User: I have a nanobody designed against a SnoaL-like domain-containing protein from the Bacteroidota/Chlorobiota group.

Target: MSAFSLAEQAASQQLAAYNERDIEAFLLCYVDDIELCDLISGEVFCKGIFEMRAIYGAMFNRCPDLHCKLVKRIICGNIAIDEEHVSGQVPGKITHATAIYEVNDAGLIKKAWFVRGT

Starting nanobody: QVQLVETGGGLVQAGGSLRLSCAASGNLFEFFLFGWYRQAPGKQRELVAAITQAGEPNYADSVQGRFTISRDNAKNAVYLQMNSLTPEDTAVYFCNAYNPAFIYNAGEGRYWGQGTQVTVSS

In silico complex, binder last:
Amino acid sequence: MSAFSLAEQAASQQLAAYNERDIEAFLLCYVDDIELCDLISGEVFCKGIFEMRAIYGAMFNRCPDLHCKLVKRIICGNIAIDEEHVSGQVPGKITHATAIYEVNDAGLIKKAWFVRGT
Amino acid sequence: QVQLVETGGGLVQAGGSLRLSCAASGNLFEFFLFGWYRQAPGKQRELVAAITQAGEPNYADSVQGRFTISRDNAKNAVYLQMNSLTPEDTAVYFCNAYNPAFIYNAGEGRYWGQGTQVTVSS
């Protein structure tokens, strides 16, 4: 199984769980010691599954209309890069973001970077 | 803008209890996720307990069964009841408020208190 297949699989699985607001399916796509980073600042804003469950669980519960539309995907070895339009976080607003996922040999996301358009 | 003020820290003997309070000011308290983080000397800040806007709590394994987080939307307050304290719980405890609509940038919609010292003596 190629790294391309694993990276695309991981990105697709977490996106599907995100769009169902299924917190447990979502977290299963990630390693336990996951780091979520802001791309521009380099800040790790979420570390580990426990913090990730708290943050994303709250968003899934608060935002019943949450939806991430995949605009484009680039696969670069074990890396998937998703251009996204996210609706349902703030009423009437579409967030334009890019997410970068680094996927390990078990098909789990080990690190992710995010940038938002302003 | 949200401002957070922690109280209730102090010195306590092992096996003892403390109750931390976090007073929040500003609008939209009921929409935030709240958490208690702690930072021991030389260590990274870690989340120990969180409570959703709907009142659903989550705990780190190290405090499960000993700590209880709660919120009172009428008083704009979040609490951490800490029981069966050990010296390993010694840290500065920080209250954190987070608006879940701003997940992708930790610098937006996230607010911190100044912290309160908890010291557990043997």

How does it sit?

Reply: All structures and binding outcomes here come from computation, not measurement. Numbering is sequential along each chain, with no antibody scheme.

The binder covers a helical stretch of the target from Phe50 to Arg62. Its framework meets target Phe50 and Glu51, while CDR1 lies against Ala54, Ile55, Ala58 and Arg62. CDR3 covers target Ile55, Tyr56 and Met59 and reaches the strand residues Phe45, Phe114 and Arg116.

User: What do A106L and R110L do together?

Reply: In CDR3, Ala106 rests on target Phe45, and Arg110 forms a salt bridge with target Glu51. The mutant is expected to be a much weaker binder, so the start remains the running best. No reliable pose emerges. Losing the charge pair may matter, but this mutant cannot separate the swaps.

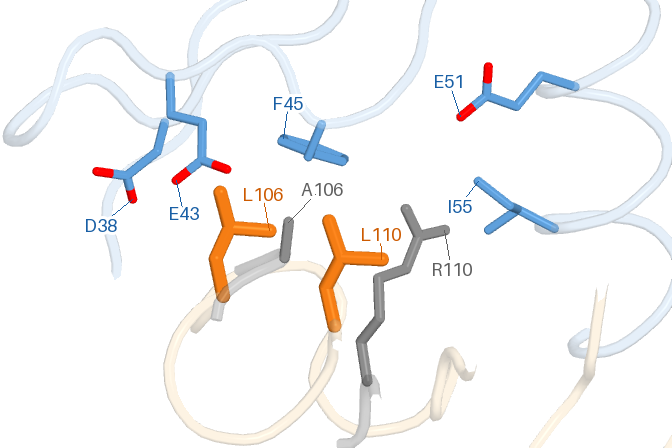
A106L and R110L near target Phe45 and Glu51, with old side chains gray, new ones orange and target residues blue. These views use one predicted model apiece and draw its polar contacts as dashes; some don't hold up in repeat predictions, and the text doesn't count them.

User: What about L33T with Y98R?

Reply: Leu33 in CDR1 touches target Ala54, Ile55 and Ala58, and Tyr98 in CDR3 touches Ile55. Predicted binding is about the same, and neither swap is kept. Thr33 retains only Ala58. Arg98 still meets Ile55, hydrogen-bonds to the target's Phe45 backbone and takes over Glu51, while binder Arg110 turns to target Glu43. Gains and losses may cancel.

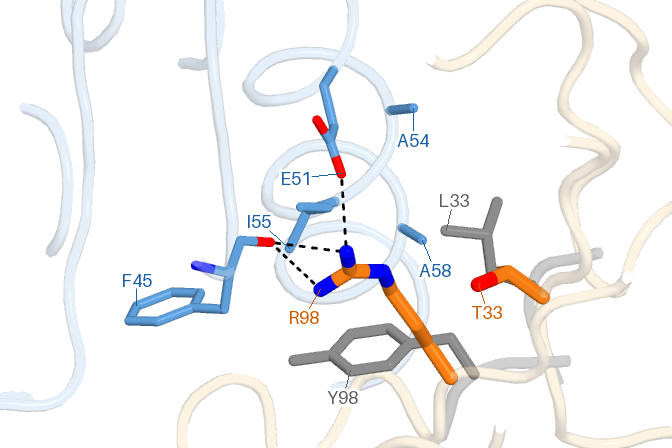
L33T and Y98R with target Phe45, Glu51, Ala54, Ile55 and Ala58.

User: And Y59N with N105L?

Reply: Tyr59 in CDR2 grazes target Phe50, and Asn105 in CDR3 has no lasting contact. This pair is expected to give a stronger binder and becomes the running best. Asn59 stays marginal, while Leu105 lies against target Arg116 in place of binder Tyr104. Leucine may suit arginine's hydrocarbon stem, though neither swap is tested alone.

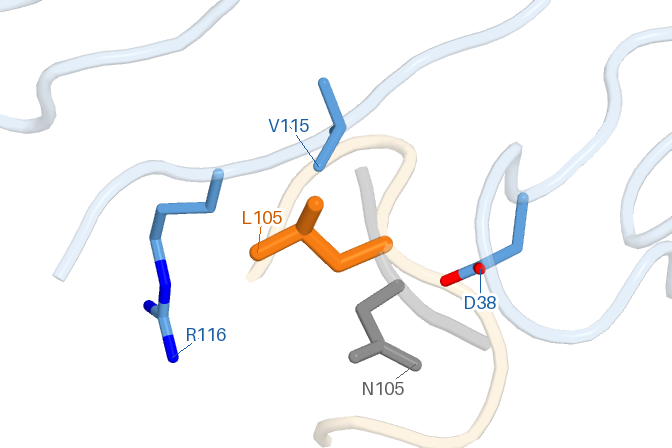
N105L with target Asp38, Val115 and Arg116.

User: What does R110T do?

Reply: Binder Arg110 now hydrogen-bonds to the target's Phe45 backbone as well as pairing with Glu51. A much weaker binder is expected, so arginine stays. The mutant cannot be placed confidently on the target. Threonine is short and neutral, and presumably replaces neither interaction.

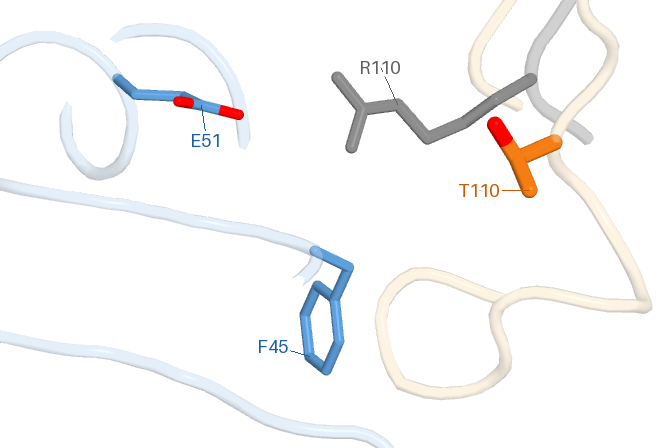
R110T with target Phe45 and Glu51.

User: How about P100L?

Reply: Pro100 in CDR3 sits against Ala58, Met59 and Arg62 on the target helix. The mutant is expected to be a stronger binder and is carried forward. Leu100 keeps Ala58 and Met59, and its backbone hydrogen-bonds to target Gln89 as binder Ala101 loses that bond. Leucine probably fits this nonpolar patch well, and it has a backbone NH that proline lacks.

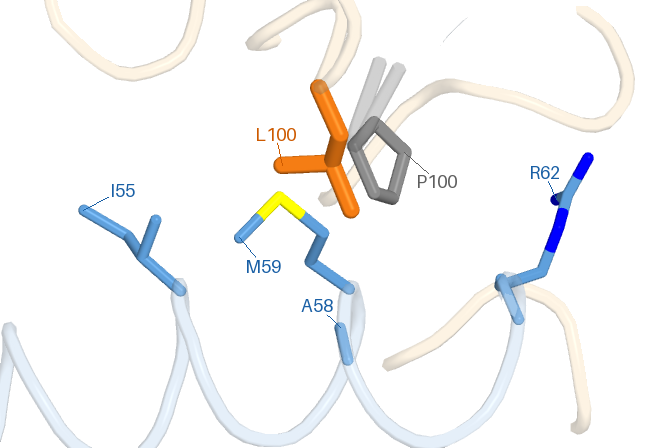
P100L with target Ile55, Ala58, Met59 and Arg62.

User: And A101E next door?

Reply: Binder Ala101 only brushes target Gln89 and Val90. Expected binding hardly changes, so alanine stays. Glu101 leans on Val90 and makes a backbone hydrogen bond to target Arg116. Its charge finds no partner, which may explain the lack of gain.

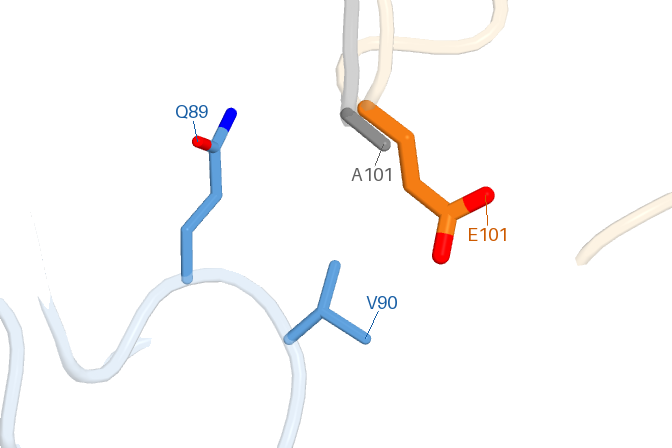
A101E with target Gln89 and Val90.

User: What happens with R110I?

Reply: Binder Arg110 holds the target's Glu51 and Phe45 backbone. With isoleucine, the design is expected to be a weaker binder and is set aside. Ile110 scarcely reaches Phase45's position in the strand, and binder Leu100 loses its bond to target Gln89. Binder Tyr98 picks up the Phe45 backbone, but apparently cannot make up for the salt bridge.

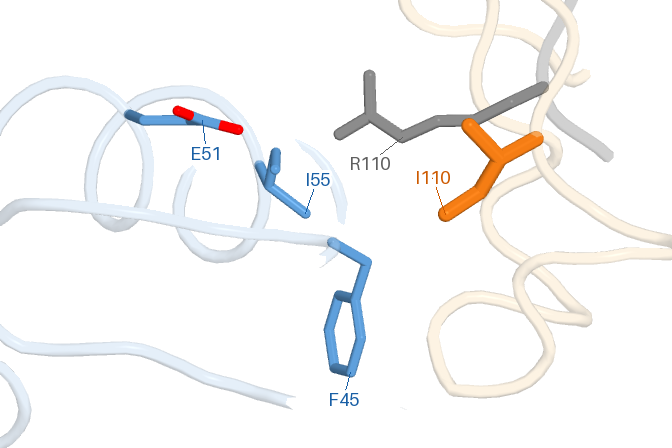
R110I with target Phe45, Glu51 and Ile55.

User: What about F102H?

Reply: Phe102 in CDR3 lies against target Arg116. The mutant is expected to bind about equally well, leaving the running best unchanged. His102 only skims target Gln89 and Arg116, which suggests that the phenyl ring's contact contributes little.

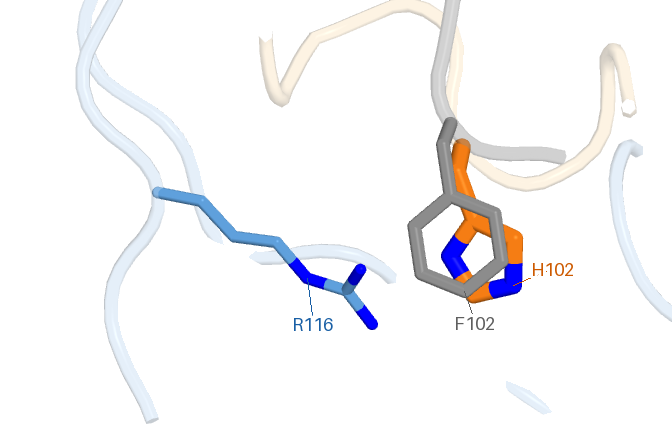
F102H with target Arg116.

User: And R110L alone?

Reply: This again replaces the binder's link to target Glu51 and the Phe45 backbone. The prediction is a much weaker binder, and the swap is dropped. Leu110 rests on Phe45 while binder Tyr98 bonds to that residue's backbone. Nonpolar contact seems a poor substitute for the charge pair, though the contacts don't explain why leucine fares worse than isoleucine.

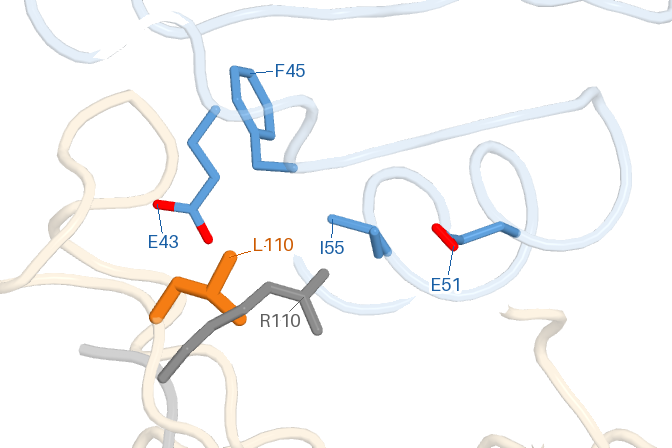
R110L with target Glu43, Phe45, Glu51 and Ile55.

User: What do I103M and L105I do?

Reply: In CDR3, Ile103 nestles against target Ile55, Tyr56 and Met59, and Leu105 against target Arg116. Neither a stronger nor a weaker binder is expected, so the pair is not kept. Both new residues retain those partners, consistent with conservative nonpolar swaps. Shifts elsewhere, including a hydrogen bond from binder Glu56 to target Asn61, bring no apparent net gain.

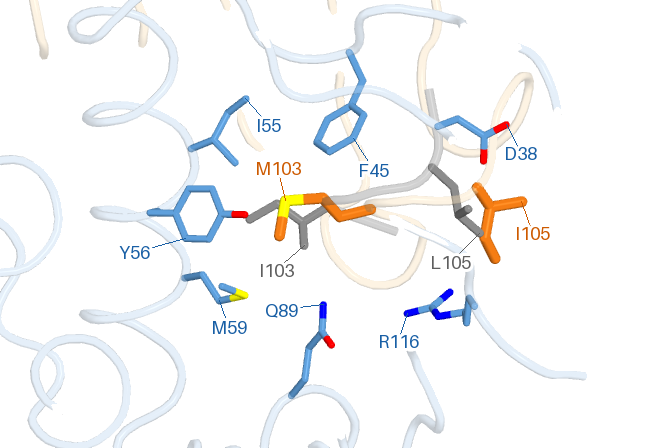
I103M and L105I with target Ile55, Tyr56, Met59 and Arg116.

User: How does F31W fare?

Reply: Phe31 in CDR1 touches target Arg62. Binding is predicted to be similar, and phenylalanine stays. Trp31 keeps Arg62 and reaches target Pro91, while binder Glu30 also meets Arg62. These added contacts may be too peripheral to matter.

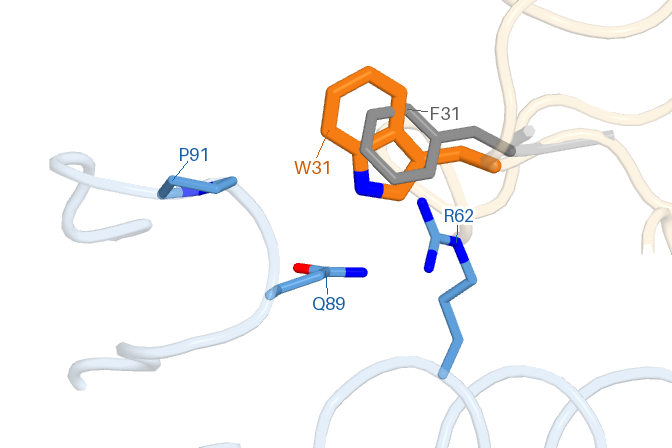
F31W with target Arg62, Gln89 and Pro91.

User: And L100H?

Reply: Binder Leu100 covers target Ala58 and Met59, with a backbone bond to Gln89. Histidine is expected to make a much weaker binder, so leucine remains. His100 keeps Met59 and the bond, but leaves Ala58 for target Arg62 and Cys63. A polar ring probably suits this patch less well than leucine or proline.

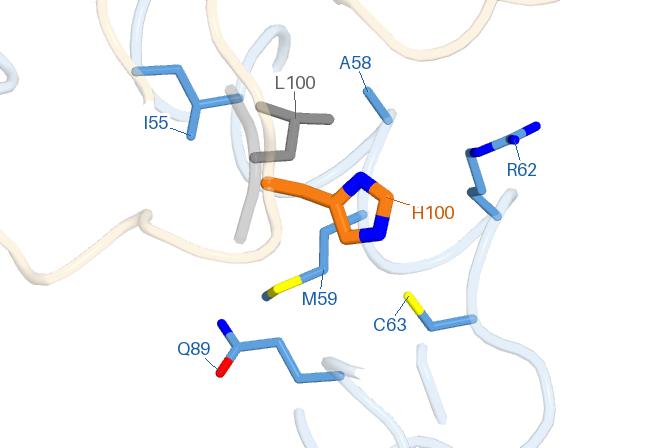
L100H with target Ala58, Met59, Arg62, Cys63 and Gln89.

User: What about I103F with E108L?

Reply: Binder Ile103 meets target Ile55, Tyr56 and Met59. Glu108 in CDR3, initially paired with target Arg116, has no stable contact in the running best. This mutant is expected to be a weaker binder and is discarded. Phe103 keeps its partners and adds target Phe45, while Leu108 makes no lasting contact. The ring may crowd the site, or the lost charge may matter.

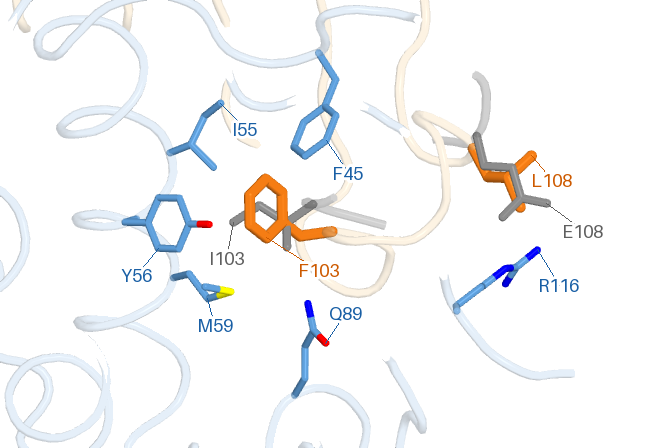
I103F and E108L with target Phe45, Ile55, Tyr56, Met59 and Arg116.

User: What does F32D do?

Reply: Phe32 in CDR1 has no consistent contact with the target. A stronger binder is expected, and this becomes the running best. Asp32 forms a salt bridge with target Arg62, which binder Phe31 releases. Binder Tyr104 gains a hydrogen bond to target Tyr56, while binder Ile103 leaves Ile55 and Tyr56. The new charge pair is the likeliest source of the gain.

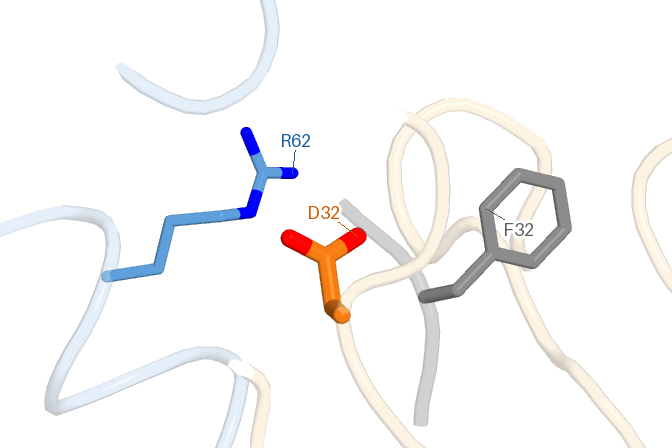
F32D with target Arg62.

User: And I103Y?

Reply: Binder Ile103 now touches target Met59, and its backbone bonds to target Arg116. The mutant is expected to be a much weaker binder, so isoleucine stays. Tyr103 merely grazes target Gln89. Binder Leu100, Ala101 and Tyr104 also lose their respective contacts with target Ile55, Arg116 and Tyr56. The large, polar-tipped ring probably fails to fit and displaces the loop.

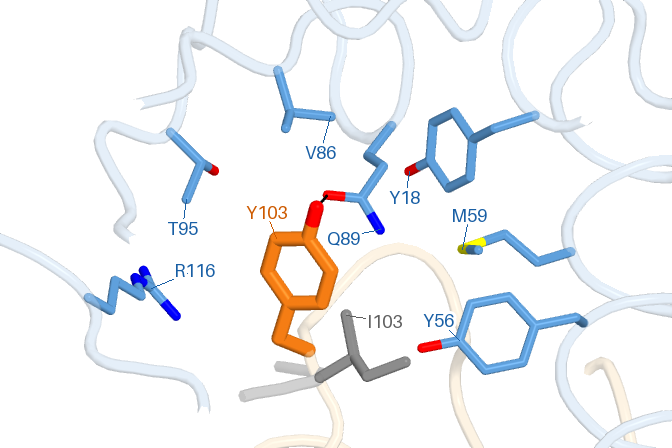
I103Y with target Tyr56, Met59, Gln89 and Arg116.

User: How about Y104D?

Reply: Tyr104 in CDR3 lies against target Phe45, Phe114 and Arg116 and hydrogen-bonds to Tyr56. The swap is expected to yield a weaker binder and is not kept. Asp104 retains only Phe114, although binder Ile103 regains Tyr56. Aspartate is probably too small and polar for this aromatic site.

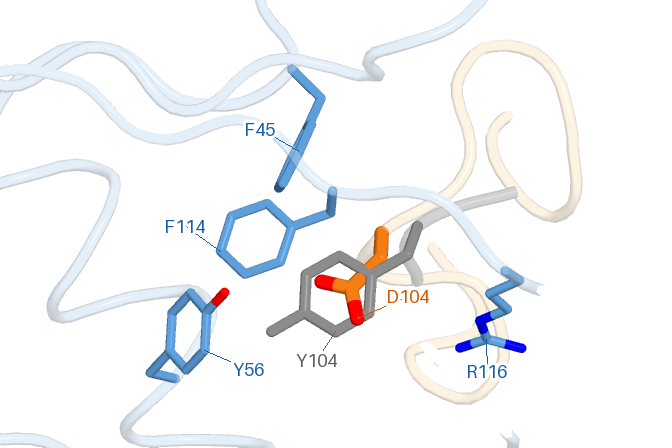
Y104D with target Phe45, Tyr56, Phe114 and Arg116.

User: And N59S?

Reply: Asn59 in CDR2 just skims target Phe50. Predicted binding is essentially unchanged, so asparagine stays. Ser59 makes the same glancing contact, suggesting that either small polar residue serves.

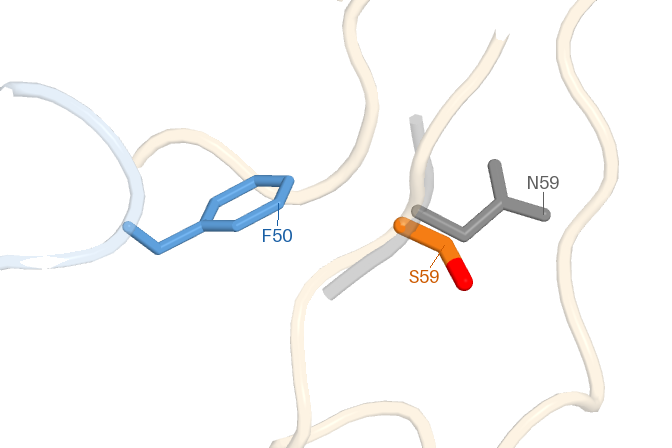
N59S with target Phe50.

User: Which design is best overall, and what does this target want?

Reply: The best carries F32D, Y59N, P100L and N105L. It has a confidently modelled interface and is expected to be a much stronger binder than the start.

Final nanobody: QVQLVETGGGLVQAGGSLRLSCAASGNLFEFDLFGWYRQAPGKQRELVAAITQAGEPNNADSVQGRFTISRDNAKNAVYLQMNSLTPEDTAVYFCNAYNLAFIYLAGEGRYWGQGTQVTVSS

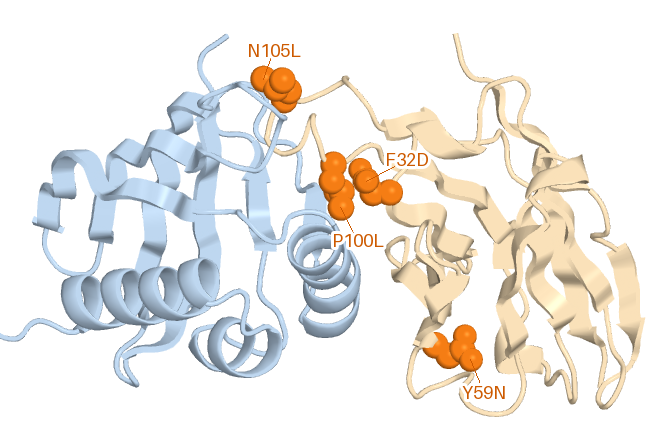
The final complex, with the target pale blue, the binder pale orange and side chains that differ from the start as orange spheres.

The predictions favor a nonpolar center flanked by charge pairs. Binder Arg110 pairs with target Glu51 at one end of the helical stretch, and binder Asp32 with target Arg62 at the other. Between them, the binder does best with leucine at 100 and isoleucine or methionine at 103, both against target Met59. Tyrosine at 104 suits the target's aromatic site, and an aliphatic residue at 105 appears to suit target Arg116. Binder Tyr37, Leu47, Asn58 and Ala60 cover target Phe50 and Glu51, though no swap tests them.

The predictions argue against uncharged replacements for binder Arg110, histidine at 100, tyrosine and possibly phenylalanine at 103, and aspartate at 104. Binder positions 31, 101 and 102 tolerate the swaps tried without benefit, and extra contact alone does not promise a stronger predicted binder.